Engineer: The target is a bacterial Uma2 family endonuclease, possibly a single domain of it: MAMAEMMVVKPKMTEEEFIKLPDDGRKYELVDGEAKEVPAGVRHDAIVMRIGYLMYPFAEKVGFLCASSAGFRMVTGNIRSPDVSLVLKGRLPEGQLPEGFMDGAPDLAIEVISPNEDWAELGRKIGEYFMSGAKQVWLVDPQAKTVTIYKSLTDVKVLHAEEEVTGGDLLPELRCKVADLISLP

The starting design is a 66-residue minibinder: NKEEEERIESFIVFILGGAVEIFLNEENPSDELKRELIEAIEKVLEKASERAKPELRKFLEEVKSK

Folding the sequences together gives this model.
Amino acid sequence: MAMAEMMVVKPKMTEEEFIKLPDDGRKYELVDGEAKEVPAGVRHDAIVMRIGYLMYPFAEKVGFLCASSAGFRMVTGNIRSPDVSLVLKGRLPEGQLPEGFMDGAPDLAIEVISPNEDWAELGRKIGEYFMSGAKQVWLVDPQAKTVTIYKSLTDVKVLHAEEEVTGGDLLPELRCKVADLISLP
Amino acid sequence: NKEEEERIESFIVFILGGAVEIFLNEENPSDELKRELIEAIEKVLEKASERAKPELRKFLEEVKSK
């Protein structure tokens, strides 16, 4: 065995190994063969639930809205779990979600930005979503009070608190203020 | 709002970097994927600040060479 092969970094975790990890109450993604903790606080989770609440009546007409625990298999072999995901019914055989992880990115991935966000890794993740078939990615920034909508790798629009997010072809009839997505009573 | 524009540009470069990395690691990338990625990089490069151009040109060369 060549010395260089023996110096290779630790073995990459498989999807099967990832599924079998003990439940310690934390959220993980499988990234480059490692279970990477995705930090989430109570405020973050409440905003995720509010986004889901506001979108659900429109999303259920076109597909399935998934919360933070859904796993999506990227072309890289990574397993990502966006904070909120939309899977369009039309892409599904028999219109049915799989029992386990979904192949490919969701049609819409929504990420709620955390205070200590690693922006380089977030950018890499957004690239990964588009390379794995996402149609849009939304970044919800509660601190900046913005929603940034990516319709492609290069088509970006920043919406501020009093501006409206519209669903367009993806979520017909969805229209709500940025402020409403991030407002906690 | 110059600071917001620079931040958005830097983040787009991170996004493209992620996509380029994935493309370069593909064993048999499709010609269609290659064309789409080149087009995306060129589109950003057309309006890029001088600060962002060197890295965008590097991405473009890497993708074209694959």

How does it sit?

Analyst: Every structure and binding outcome here comes from computation rather than experiment. The binder's first helix supplies most of the interface. F11 and I15 occupy a hydrophobic patch around target W119, I126 and Y150, while L16, A19 and I22 cover the area around target L153 and M131. From the second helix, L33 meets target M131 and V44 meets target T154.

Engineer: What does E5A do? That first-helix glutamate has no lasting contact with the target.

Analyst: It is predicted to boost binding and becomes the reference, the design we build on. Alanine makes no stable contact either, so contacts don't explain the gain. It may favor the helix.

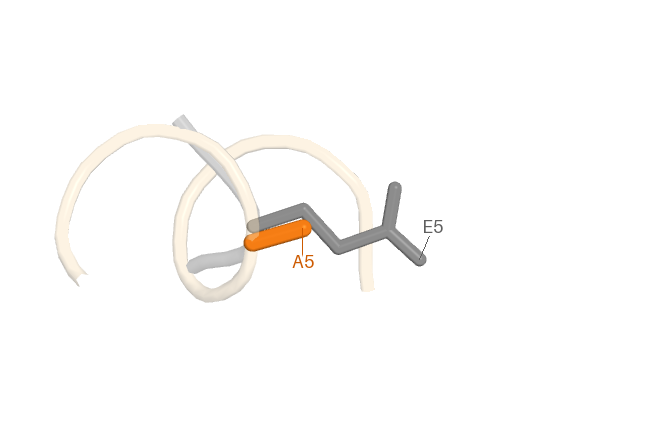
Binder mutation E5A, with the old side chain gray and the new one orange; target residues, blue in close-ups, are too distant to appear. The close-ups each come from a single predicted structure, whose polar contacts are dashed; the discussion ignores those that don't recur across predictions.

Engineer: And E4M/F11Y/E21I, along the same helix? E4 hydrogen-bonds to target H160, F11 fills the hydrophobic patch, and E21 forms a salt bridge with target R124.

Analyst: This mutant scores far below the reference and cannot be placed reliably. Losing polar partners or burying a hydroxyl could be responsible, but the effects can't be separated.

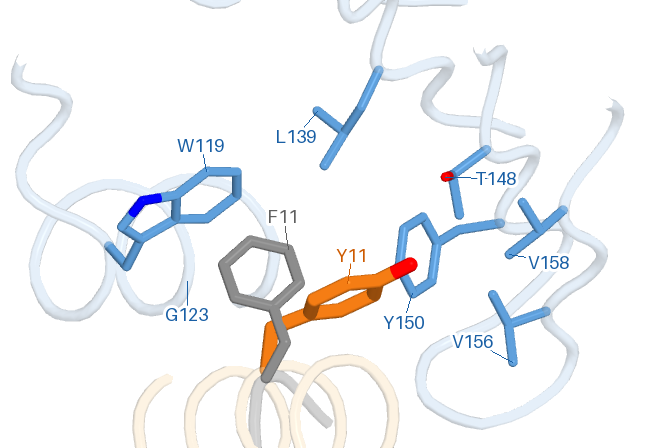
F11Y, overlaid on the earlier design's pose, near target W119, L139 and Y150.

Engineer: What about F11Y/F14Y/L16E? Alongside F11 in its patch, binder F14 lies against target W119, A120 and G123, and binder L16 against target L153.

Analyst: It is predicted to bind far worse, with no dependable placement. All three positions become more polar, which plausibly suits this greasy surface poorly.

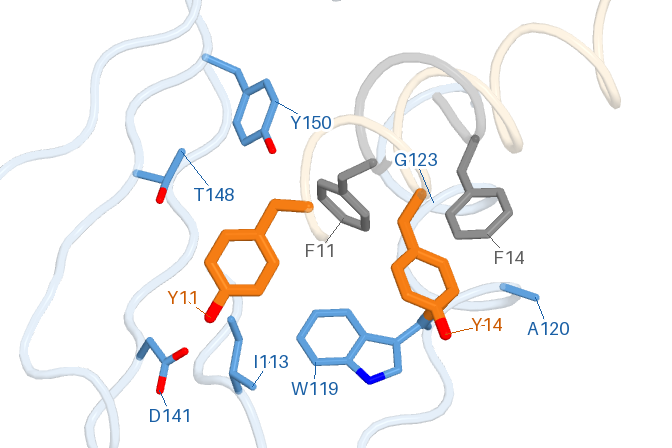
F11Y and F14Y, with target W119, A120, G123 and Y150.

Engineer: How does I15D/I22L fare? I15 contacts target G123, I126, Y150 and L153, and I22 contacts target T76, E128 and M131.

Analyst: Expected affinity falls sharply, and the binding geometry is uncertain. I suspect the aspartate, since burying a charge usually costs more than exchanging similar hydrophobic residues, but neither mutation is isolated.

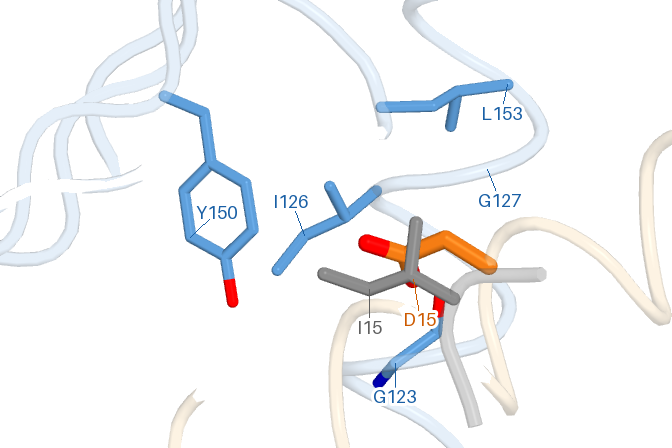
I15D, with target G123, I126, Y150 and L153.

Engineer: In the second helix, L37 only grazes target L153. What happens with L37W?

Analyst: It is predicted to diminish binding greatly, and no convincing arrangement emerges. The bulky ring may crowd the interface or disturb packing between the binder's helices.

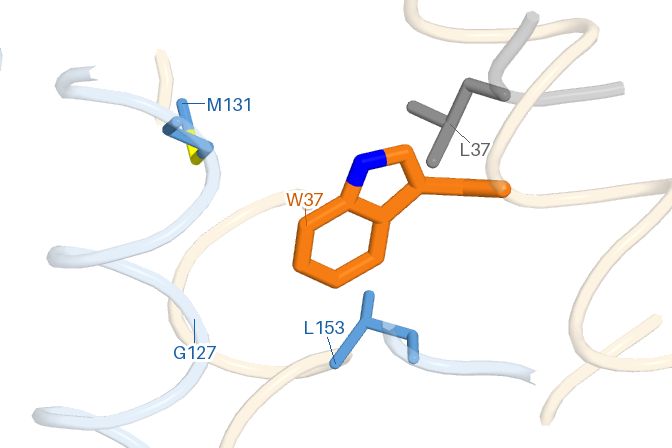
L37W, with target G127, M131 and L153.

Engineer: Back on the first helix, I8 rests on target V158 and L16 on target L153. What of I8W/L16S?

Analyst: That scores far below the reference, leaving the binder's position unresolved. Tryptophan may be too large, serine may leave target L153 uncovered, or both.

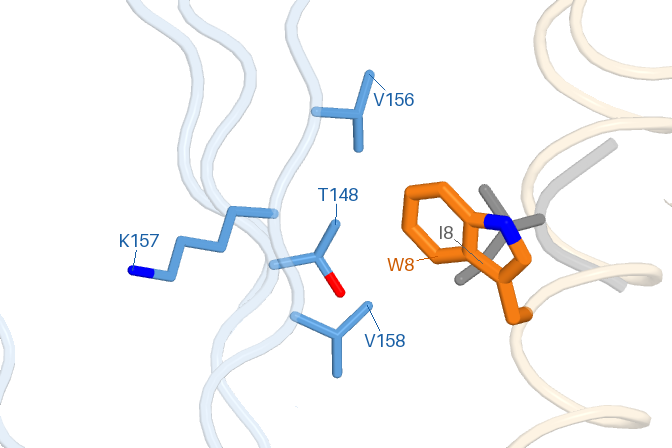
I8W, with target T148, V156, K157 and V158.

Engineer: And I12N/F23V? I12 brushes target Y150, L153 and V156, while F23 brushes target M131.

Analyst: Predicted binding is about the same, so the reference stays. N12 hydrogen-bonds to target Y150, V23 remains marginal, and binder I22 gains contact with target V75. These peripheral positions seem tolerant, though opposing effects could cancel.

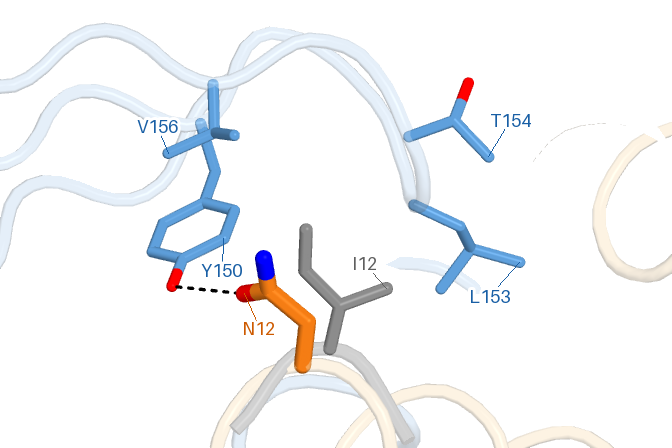
I12N, with target Y150, L153 and V156.

Engineer: What does F11R do alone? The phenylalanine touches target W119, L122, G123, I126, L139 and Y150.

Analyst: It is expected to reduce affinity substantially. R11 keeps target W119 and forms a salt bridge with target D141, but leaves the rest of the patch. Among other shifts, binder F14 and I15 lose target G123. The charge pair apparently cannot replace nonpolar packing here.

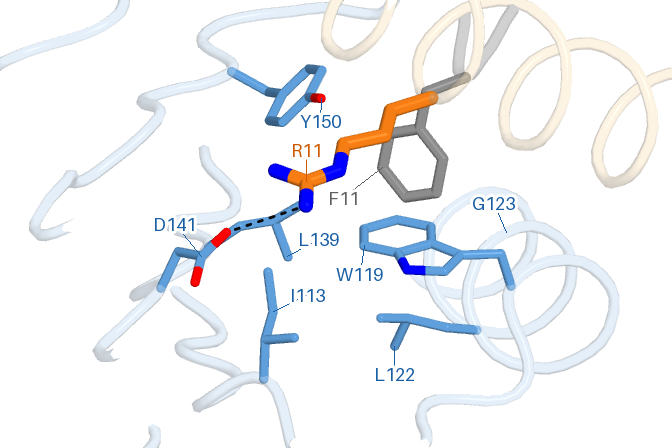
F11R, with target W119, L122, D141 and Y150.

Engineer: How about F14Y/A19M? F14 lies against target W119, A120 and G123, and A19 against target M131 and L153.

Analyst: The mutant is predicted to bind better and becomes the reference. M19 keeps alanine's partners and also reaches target G127 and F130, while Y14 retains target W119 and A120. Binder E4 gains target V158, and binder V44 shifts from target T154 to L153. Methionine plausibly fills space that alanine leaves empty, although tyrosine may contribute.

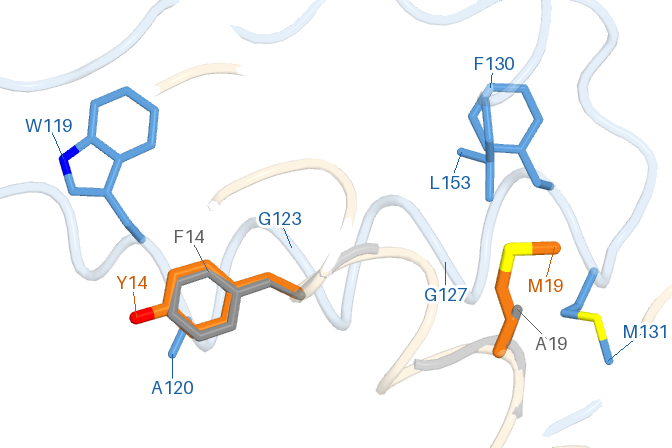
F14Y and A19M, with target W119, A120, F130, M131 and L153.

Engineer: What about S10Q/F11M/G18S? S10 has no persistent target partner, F11 occupies the hydrophobic patch, and G18 just skims target R124.

Analyst: It scores above the reference and replaces it. S18 rests against target R124 and hydrogen-bonds to its backbone. M11 retains only target W119 and L122, Q10 stays unengaged, and binder Y14 picks up target G123. The hydrogen bond may help while flexible methionine keeps position 11 nonpolar, but the credit belongs to the set.

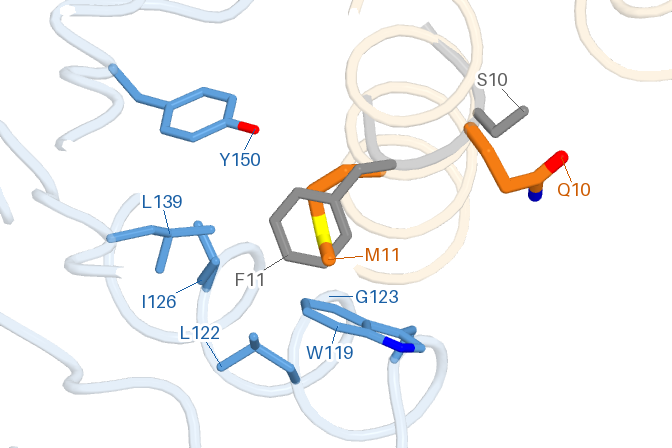
F11M and S10Q, with target W119, L122, I126 and Y150.

Engineer: And L16K/L33V, one mutation in each helix? L16 covers target L153, and L33 covers target M131.

Analyst: Predicted binding diminishes greatly. K16 hydrogen-bonds to the backbone of target L153, V33 scarcely reaches target M131, and binder I12 gains target V156. The new contacts probably fail to repay the lost leucine packing.

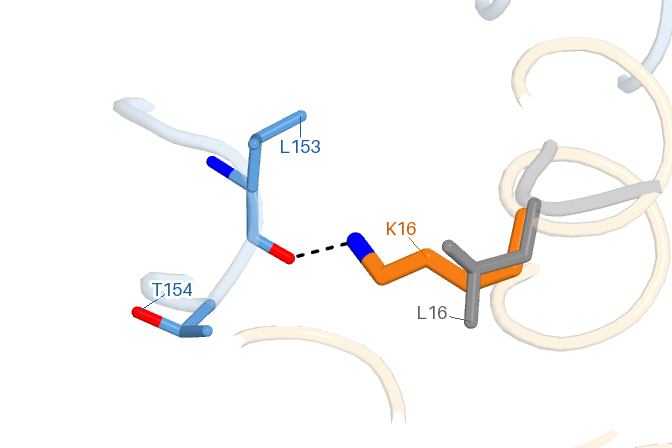
L16K, with target L153 and T154.

Engineer: What happens with M11W/A40R? M11 meets target W119 and L122, while A40, in the second helix, lightly touches target T154.

Analyst: It is predicted to bind worse. W11 contacts target W119, G123, I126 and Y150, hydrogen-bonding to the last. R40 lies against target F130 and bonds to its backbone. Binder I12 and Y14 gain contacts too, but Y14 loses target W119, and I15 loses target Y150 and L153. The larger residues may displace their neighbors.

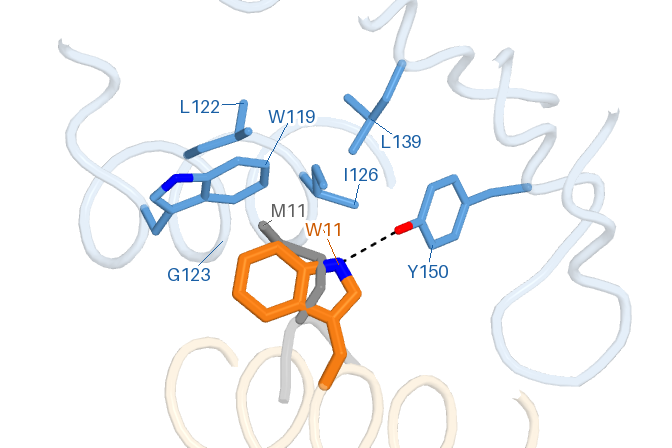
M11W, with target W119, G123, I126 and Y150.

Engineer: Y14 sits against target W119, A120 and G123. What does Y14D do?

Analyst: Expected affinity hardly changes, and the reference keeps tyrosine. Aspartate only grazes those residues, suggesting that the ring is dispensable in this design, perhaps because the site is partly exposed to water.

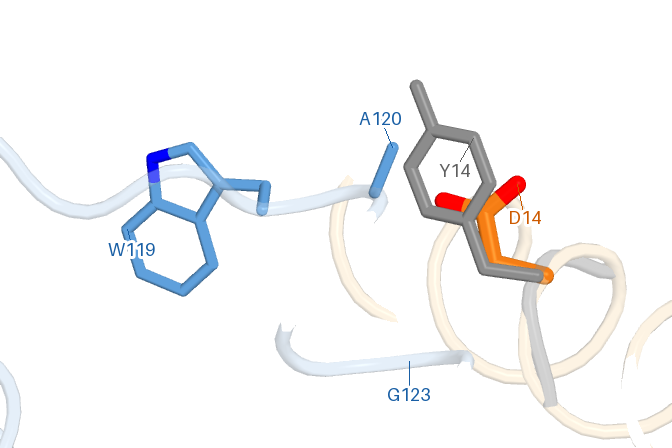
Y14D, with target W119, A120 and G123.

Engineer: And K43A? That second-helix lysine leans on target T154.

Analyst: It scores about level with the reference and isn't carried forward. Alanine hardly reaches the threonine, so that contact probably contributes little.

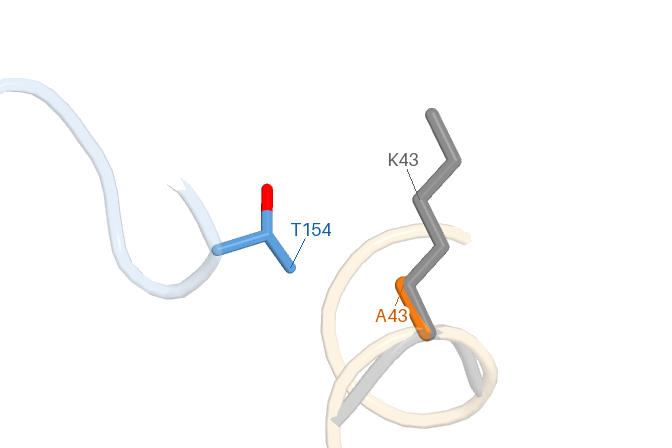
K43A, with target T154.

Engineer: What about E4Q? E4 touches target V158 and hydrogen-bonds to target H160.

Analyst: Predicted binding is essentially unchanged, so E4 stays. Glutamine only brushes target T146, V158 and H160, suggesting that the hydrogen bond at this end of the helix matters little.

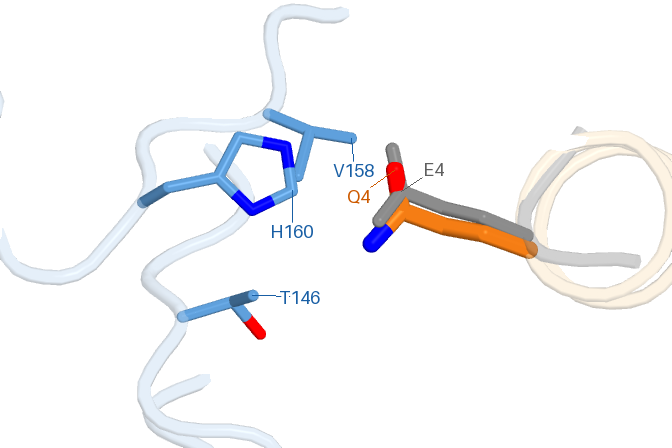
E4Q, with target T146, V158 and H160.

Engineer: Which design is best overall?

Analyst: The one carrying E5A/S10Q/F11M/F14Y/G18S/A19M. It is predicted to bind far better than the start, with a confidently modelled interface. Its sequence is: NKEEAERIEQMIVYILGSMVEIFLNEENPSDELKRELIEAIEKVLEKASERAKPELRKFLEEVKSK

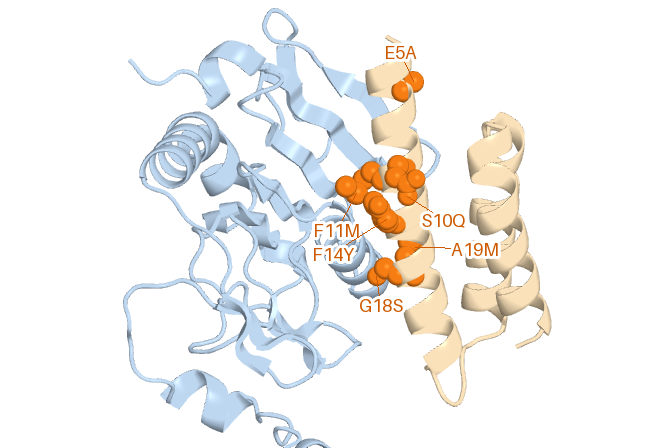
The final complex, with the target pale blue, the binder pale orange, and side chains that differ from the start as orange spheres.

Engineer: So what does this target want from a binder?

Analyst: The predictions favor a helix with a largely nonpolar face. That means methionine or phenylalanine at binder position 11 against target W119 and L122, isoleucine at 15 against target I126 and Y150, and leucine at 16 against target L153. Binder M19, I22 and L33 gather around target M131, while a small polar serine at 18 bonds to the backbone of target R124. Most of these preferences are inferred from combined mutations.

Binder positions 4, 14 and 43 appear tolerant, as perhaps do 12 and 23. The predictions disfavor arginine at 11 and tryptophan at 37. Less directly, they argue against charge at 15, polar residues at 16, a shorter side chain at 33, tyrosine at 11, and tryptophan at 8 or 11. They favor preserving the central hydrophobic packing over trading it for new hydrogen bonds or salt bridges.